# A nanobody against an Ecp2 domain protein from Xylariales

The surface this nanobody covers is a stretch of β-strands, carrying aromatic and small side chains and bordered by loops rich in aspartate. It belongs to an Ecp2 effector protein domain-containing protein from Xylariales, and the sequence shown may be just one domain. All structures and outcomes here come from computation, and none was measured in an experiment.

Target: MRFVVSTLPAIALFSKLAIAQDDQWGIWFFSDGCHDTNGYSGTPGDKDKVLTCMPAQTSDPDGNEVPGPYTNIVTSNFESLGMKATLWNDTVCRELITTIDTDGCQVVPANNQIQAFNIGPK

Starting nanobody: QVQLVESGGGLVRTGGSLRLSCAASGSISGILMVKWYRQAPGLQREWIATIFGRRFFFYASSVEGRFTGSRENEETVYLYLNNLEPEDTAVYYCEVTLAEPYESYWGQGTQVTVSS

Predicted starting complex, target first:
Amino acid sequence: MRFVVSTLPAIALFSKLAIAQDDQWGIWFFSDGCHDTNGYSGTPGDKDKVLTCMPAQTSDPDGNEVPGPYTNIVTSNFESLGMKATLWNDTVCRELITTIDTDGCQVVPANNQIQAFNIGPK
Amino acid sequence: QVQLVESGGGLVRTGGSLRLSCAASGSISGILMVKWYRQAPGLQREWIATIFGRRFFFYASSVEGRFTGSRENEETVYLYLNNLEPEDTAVYYCEVTLAEPYESYWGQGTQVTVSS
Repeated sequence: MRFVVSTLPAIALFSKLAIAQDDQWGIWFFSDGCHDTNGYSGTPGDKDKVLTCMPAQTSDPDGNEVPGPYTNIVTSNFESLGMKATLWNDTVCRELITTIDTDGCQVVPANNQIQAFNIGPK
Repeated sequence: QVQLVESGGGLVRTGGSLRLSCAASGSISGILMVKWYRQAPGLQREWIATIFGRRFFFYASSVEGRFTGSRENEETVYLYLNNLEPEDTAVYYCEVTLAEPYESYWGQGTQVTVSS
């Protein structure tokens, strides 16, 4: 009967919670198409995380490195969080492959292997 | 078409626990991530948990420490709800994102009601 009273405090709490959104992005590297058997874990982060020249790596569920070469990438929540990845064909980030600011599965241009990457705001 | 079914909701008392599940049917070749959301009446949908692959689990601060995600196999993901409070009353949804094609799918939701 007093649903209105019990909802007033809950409405205030839910209003704050209602504006909370997923602020996690993810990036995964694959050597053989974009499917979960190759990318059990990747690099996640929130909207404020910036990474500069990080090695491209993927691990299986047991924590073992899944070997490269990595030619495919999946990004998630880049569009919604305004994120951009820069992909490098070398480990010292001098040979640019491309930049990614959209979500989904992509294959890098022929004759490239993803060795390292940056993450930051678009 | 992929069909998602959430289940495991119901009525529980304050302090109780529930296990929600999200199961996919049809031809599914790889789940990239699963997200859990909830929506209380009259409010916008709230993100509460993300499972990336099989090993990375992230939680909204409102549920961290009380809710735990688990991925058992390629077709089923669980969300364990512990120490439930009346404020957790909502319809709970899973969103599954596949790797190829890169598409997301939603279930119809499962009701969780926490009574005092």

Residues are numbered sequentially along each chain, without an antibody numbering scheme. At the start, the binder's CDR2 lays F52, F56 and F58 around the target's P44. Binder residues L32 in CDR1 and Y102 in CDR3 meet target V74, while K35 and R71 form salt bridges with target D22 and D36. Each candidate carries mutations in the binder and is compared with the incumbent, the best design so far.

## T50R

What happens when arginine replaces threonine 50 in CDR2?

The candidate scores below the starting design, which stays the incumbent. T50 only grazes the target's D22, and with arginine no reliable pose emerges. An opposite charge looks attractive, but binder K35 already pairs with D22, and a second long cation may crowd the spot.

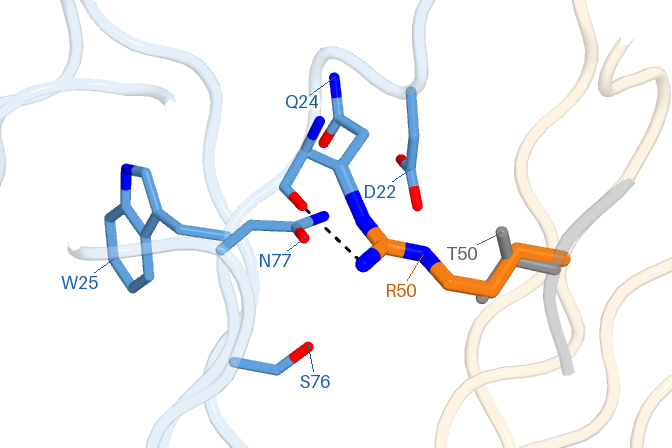
T50R near target D22, Q24 and S76, with the old side chain gray, the new one orange and target residues blue. The close-ups each come from a single predicted structure, whose polar contacts are dashed; the discussion ignores those that don't recur across predictions.

## F57T

How does threonine fare in place of phenylalanine 57 in CDR2?

The predicted effect is positive, and F57T is carried forward. Neither side chain keeps contact with the target. Elsewhere, binder W47 gains a backbone hydrogen bond with target A20, while binder R71 and E74 reach target N38. The benefit seems indirect, perhaps through how the loop settles.

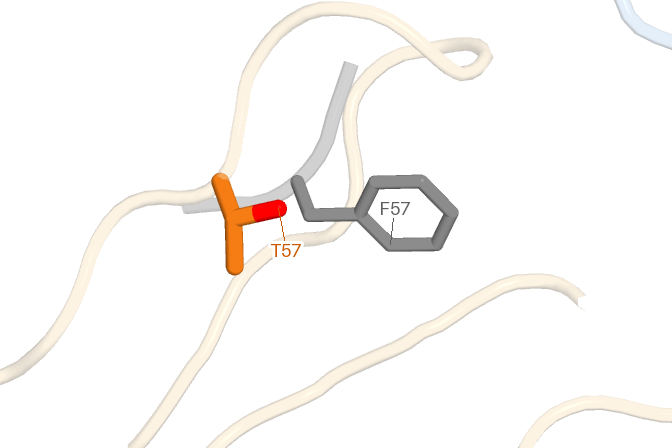
F57T, with no target residue close enough to draw.

## V34A

What follows from shortening CDR1's valine 34 to alanine?

This candidate scores below the incumbent and is dropped. Position 34 has no steady target contact either way, yet binder W47 loses its hold on target A20, and R71 its hydrogen bond to target N38. The valine may support the binding loops from within the nanobody.

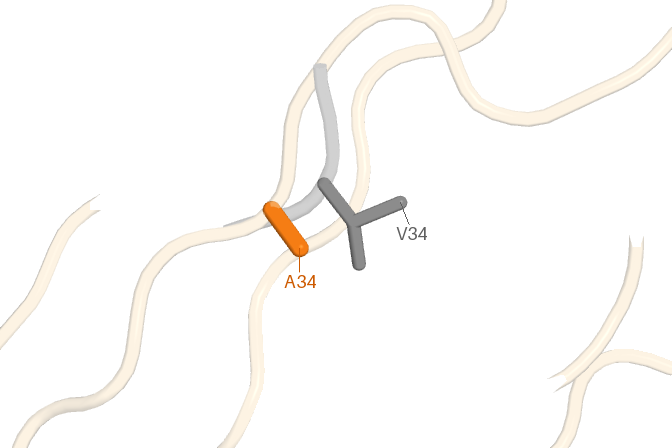
V34A, with no target residue within drawing range.

## S29R and A99L

What do arginine at 29 in CDR1 and leucine at 99 in CDR3 do together?

Their predicted effect is strongly negative. In the incumbent, S29 has no lasting target contact and A99 rests on target T37, but the candidate has no dependable pose. Both mutations add bulk and one adds charge, so neither can be singled out.

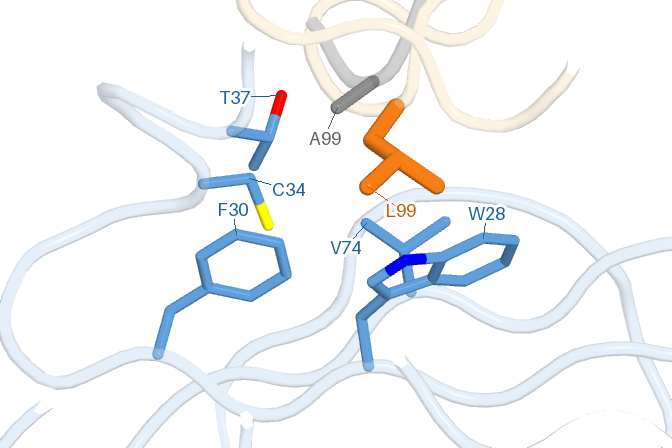
A99L laid onto the earlier pose, near target W28, F30, T37 and V74.

## L32G

What is the result of replacing CDR1's leucine 32 with glycine?

It scores far below the incumbent. L32 lies against the target's W28 and V74, and without it the binder cannot be placed with confidence. Glycine removes a hydrophobic contact and makes the backbone more flexible, and either could matter.

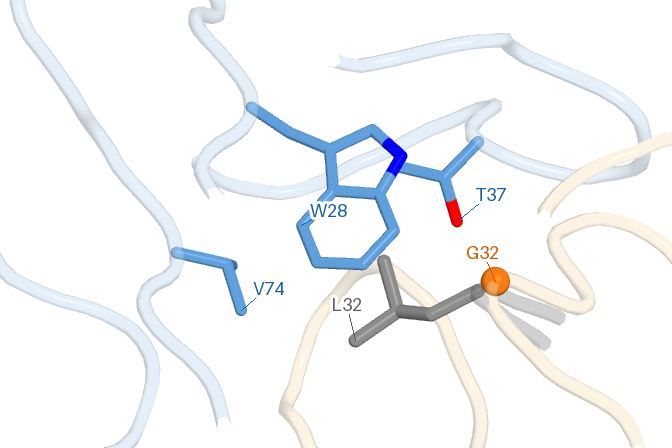
L32G laid onto the earlier pose, beside target W28, T37 and V74.

## R54K and Y102M

How does the design respond to lysine at 54 in CDR2 with methionine at 102 in CDR3?

The predicted effect is sharply negative. R54 only brushes target G39, S41 and P61, whereas Y102 spreads over target V74, S76, D103 and G104. The candidate's pose is unreliable. Losing the broad ring seems the likelier cause, since lysine keeps the charge, but the two are not tested apart.

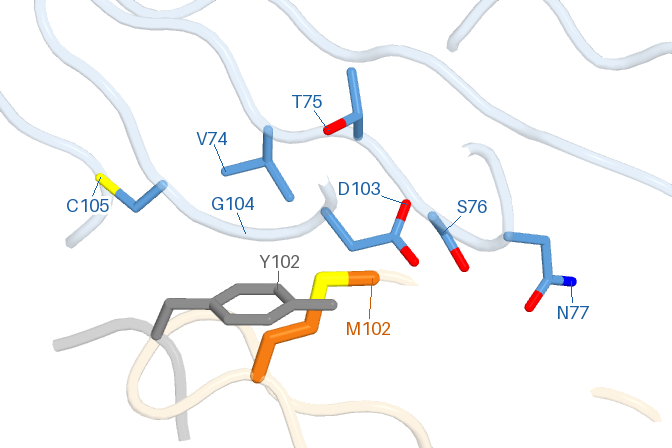
Y102M beside target V74, S76, D103 and G104.

## L32N and F52Y

What comes of pairing asparagine at 32 with tyrosine at 52 in CDR2?

The pair scores far below the incumbent. L32 contacts target W28 and V74, and F52 covers target G26, W28, G42, T43 and P44. With both changed, no trustworthy pose remains. Each mutation adds a polar group to a nonpolar side-chain contact, where burying it may be costly.

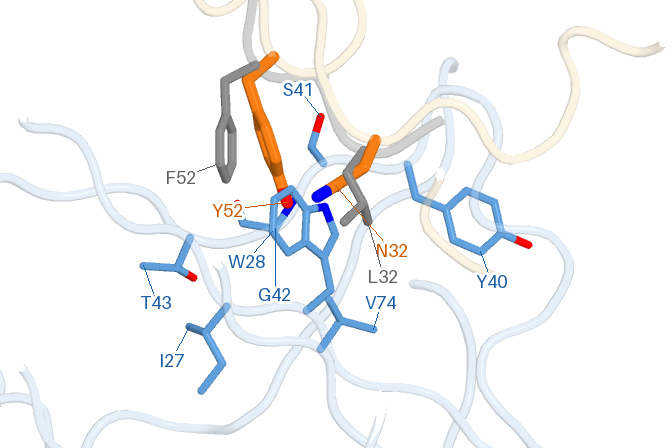
F52Y and L32N laid onto the earlier pose, near target W28, G42 and V74.

## F52L and Y102W

Where does leucine at 52 with tryptophan at 102 leave the design?

It lands far below the incumbent. The contacts of F52 around target W28 and of Y102 around target V74 give way to an uncertain placement. Leucine lacks a flat ring and tryptophan needs more room than tyrosine, so shape could be the trouble at either site.

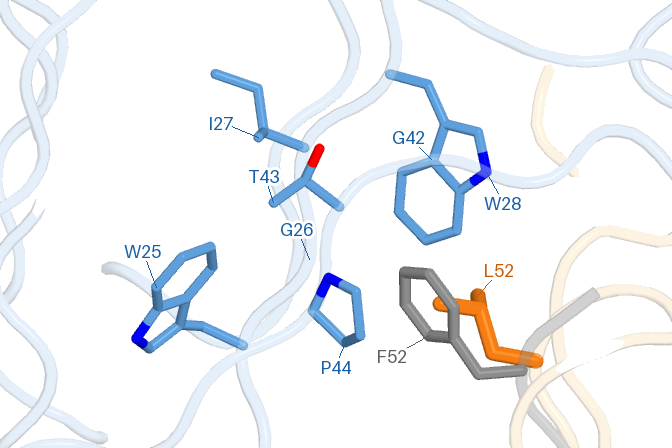
F52L laid onto the earlier pose, among target G26, W28 and P44.

## I31R

What does arginine do in place of isoleucine 31 in CDR1?

It has a large negative predicted effect. I31 sits at the fringe of the target's loop from T37 to G39, and the arginine version has no convincing pose, even with the acidic target residue D36 nearby. So light a contact does not explain the size of the drop.

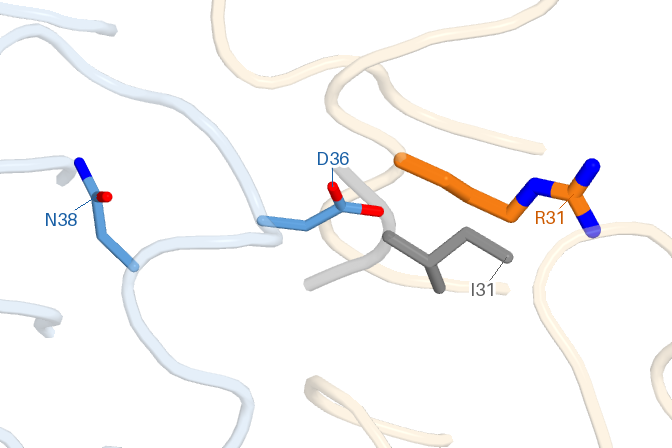
I31R near target D36 and N38.

## G30N and L32R

How do asparagine at 30 and arginine at 32 play out in CDR1?

The candidate scores well below the incumbent. G30 makes a backbone hydrogen bond to target T37, and L32 leans on target W28 and V74. The mutated binder finds no clear position. Asparagine may restrict the loop's backbone, or arginine's charge may suit the hydrophobic patch poorly.

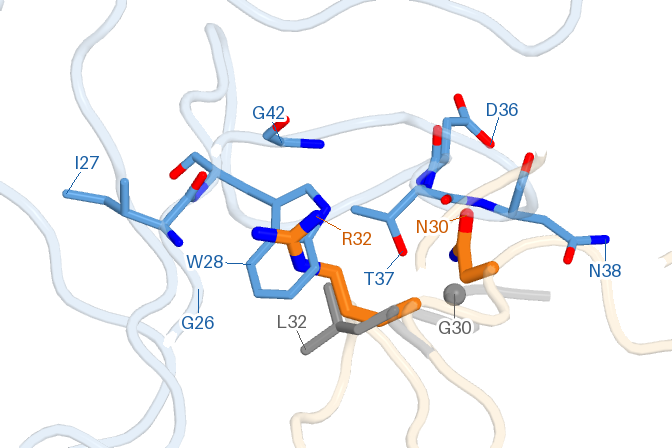
L32R and G30N laid onto the earlier pose, near target W28, D36 and T37.

## F52W

What happens if position 52 alone becomes tryptophan?

The predicted effect is strongly negative. Phenylalanine fits against the target strands at G26, W28, G42 and P44, while tryptophan yields no reliable pose. Being aromatic is apparently not enough, and the double ring may be too large for this space.

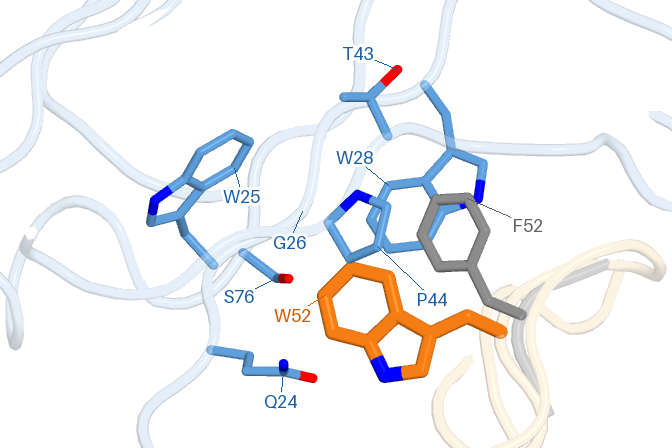
F52W beside target G26, W28, P44 and S76.

## I31H

How does histidine compare with isoleucine at 31?

Histidine scores far below it. The faint contact with target T37 to G39 disappears and the binder shifts. Binder R54 and Y102 gain hydrogen bonds to the backbone of target P61 and to target S76, but R55 leaves target S41, and R71 and E74 leave target N38. Since arginine also fares badly, isoleucine may help shape CDR1.

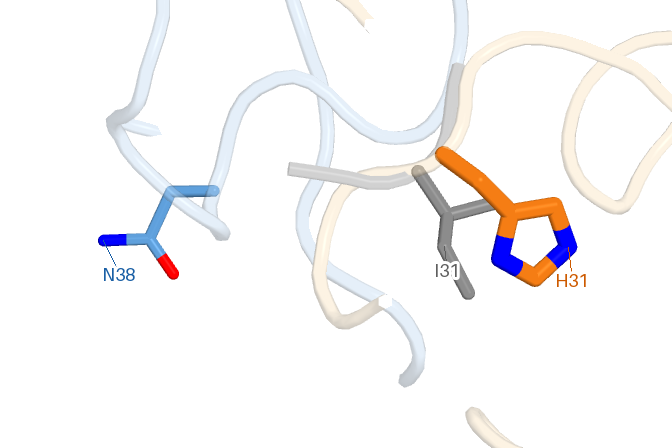
I31H next to target N38.

## F52S

And what if position 52 becomes serine?

The predicted effect is negative by a wide margin. The ring's contacts from target G26 to P44 are replaced by no dependable pose at all. Small, polar serine probably leaves that surface uncovered. Taken with tryptophan, this suggests a close fit to phenylalanine's size and shape.

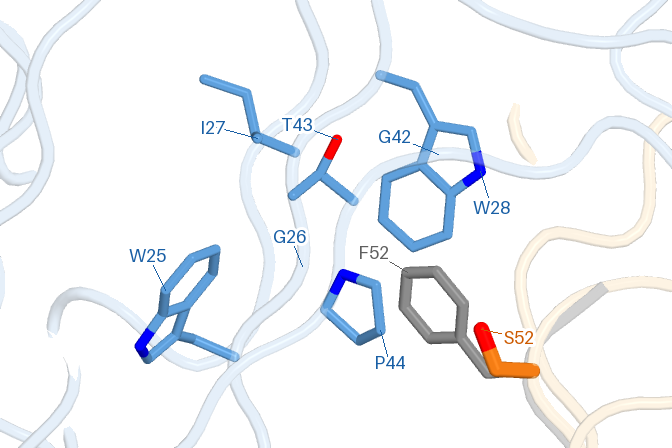
F52S laid onto the earlier pose, near target G26, W28 and P44.

## F58L

What is the effect of leucine in place of CDR2's phenylalanine 58?

The candidate falls far below the incumbent. Leucine still touches target Q24 and P44, as phenylalanine does, but the pose moves and binder W47 loses target A20 and Q21. The ring may set how the binder sits in a way that a branched side chain cannot.

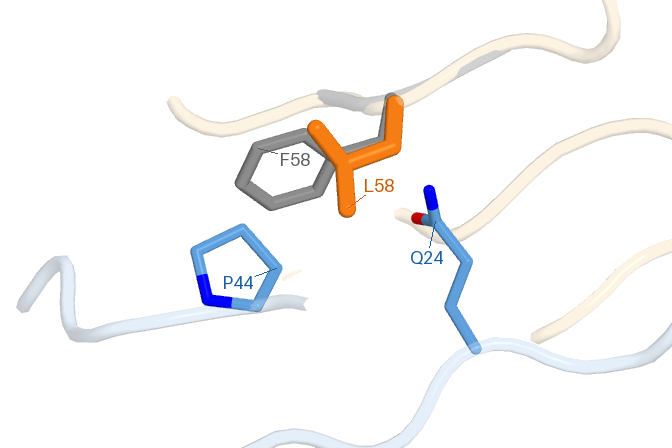
F58L with target Q24 and P44, the old binder laid onto the new pose.

## G53L

What results from giving CDR2's glycine 53 a leucine side chain?

The candidate scores above the incumbent and replaces it, so F57T and G53L are now both carried. Glycine merely skims target G39 to S41, whereas leucine nestles against target W28, F30 and Y40. Covering these aromatic rings plausibly explains the gain.

The binder also shifts. Its L32 trades target W28 for S76, its F52 trades target G26 for Q24, and its M33 reaches target N77. The backbone hydrogen bond between binder W47 and target A20 is lost, so it is evidently dispensable in this pose.

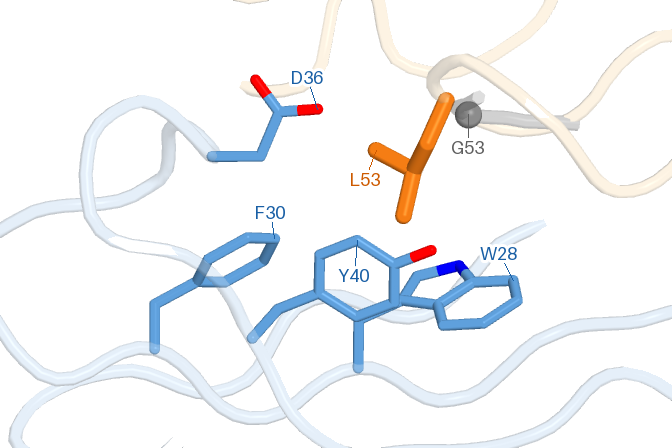
G53L with target W28, F30, D36 and Y40, the old binder laid onto the new pose.

## F52Q and F56V

How do glutamine at 52 and valine at 56 in CDR2 compare with the two phenylalanines?

Their predicted effect is heavily negative. F52 now contacts target Q24, W25, W28, P44 and S76, and F56 contacts target W28, Y40, P44 and P61. Without both rings the pose is uncertain. Much of the cover over W28 and P44 is presumably lost, though each mutation's share is unknown.

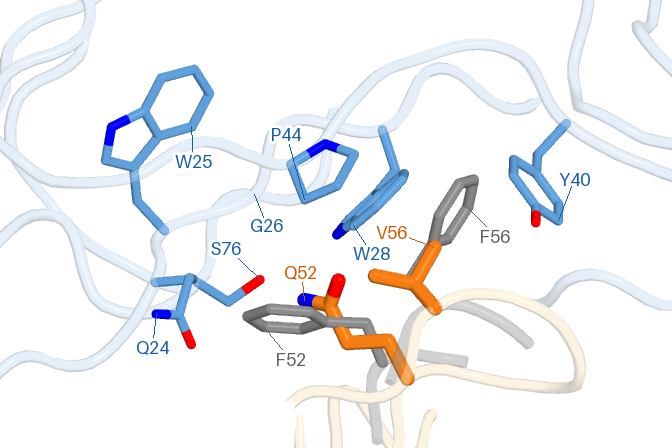
F52Q and F56V laid onto the earlier pose, near target W28, Y40 and P44.

## F58I

What does isoleucine do at position 58?

It scores far below the incumbent. The side chain keeps target Q24 but loses P44, while binder M33 parts from target N77 and F56 from target Y40. As with leucine, contacts elsewhere suffer, which suggests that the flat ring steadies the wider interface.

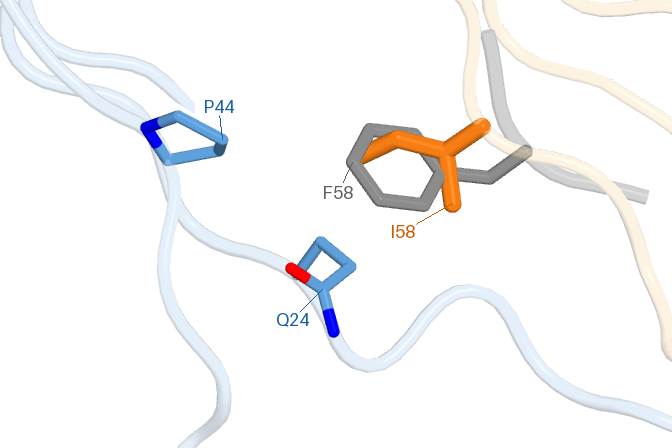
F58I beside target Q24 and P44.

## V34A and A99L

What happens when alanine at 34 is combined with leucine at 99?

The predicted effect is positive, and both mutations are kept. Position 34 still makes no steady target contact. A99 has been touching target V74 and forming a backbone hydrogen bond with target C105, whereas L99 reaches target F30, H35, D36 and V74. Binder R55 also gains target D60.

Leucine's wider coverage is a plausible cause, but no candidate isolates it. Both mutations appear in earlier candidates that score lower, so their value may depend on each other or on the pose adopted with L53.

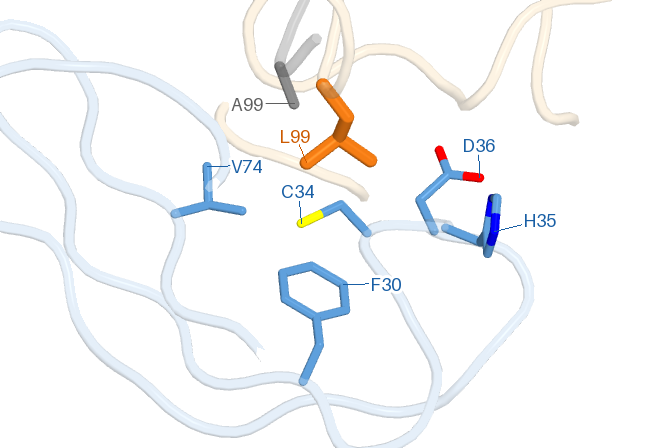
A99L among target F30, H35, D36 and V74.

## The overall best design

The best design carries V34A, G53L, F57T and A99L. It scores far above the start, and its modelled interface is confident.

Final nanobody: QVQLVESGGGLVRTGGSLRLSCAASGSISGILMAKWYRQAPGLQREWIATIFLRRFTFYASSVEGRFTGSRENEETVYLYLNNLEPEDTAVYYCEVTLLEPYESYWGQGTQVTVSS

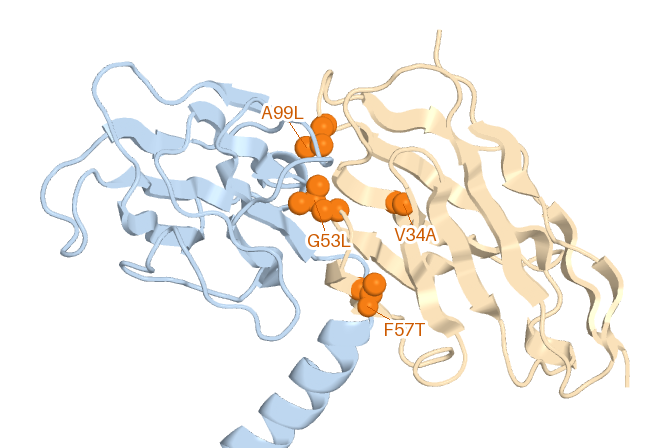
The final complex, with the target pale blue, the binder pale orange and the side chains that differ from the start as orange spheres.

## What this target wants from a binder

The predictions favor closely fitted hydrophobic side chains across the target's strands. Binder F52 and F56 cover target W28 and P44, and F58 covers target Q24 and P44. Single mutations support phenylalanine at 52 and 58, while the evidence at 56 comes only from a pair. Leucine suits binder position 53, against target W28 and Y40, and position 32, against target V74 and S76. In the final setting it also suits 99, beside target F30. Binder Y102 lies over target S76, D103 and G104, though it is never changed alone.

Around this core, the modelled complex pairs binder K35 with target D22, R54 and R71 with target D36, and R55 with target D60. These salt bridges are not tested individually, and adding arginine at 31 or 50 is unfavorable despite nearby aspartates.

The predictions argue against enlarging F52 or shrinking it to serine, swapping F58 for a branched side chain, removing the side chain of L32, or putting polar bulk at 31. Positions away from the target matter too: threonine is favored over phenylalanine at 57, while alanine at 34 is supported only alongside L53 and L99.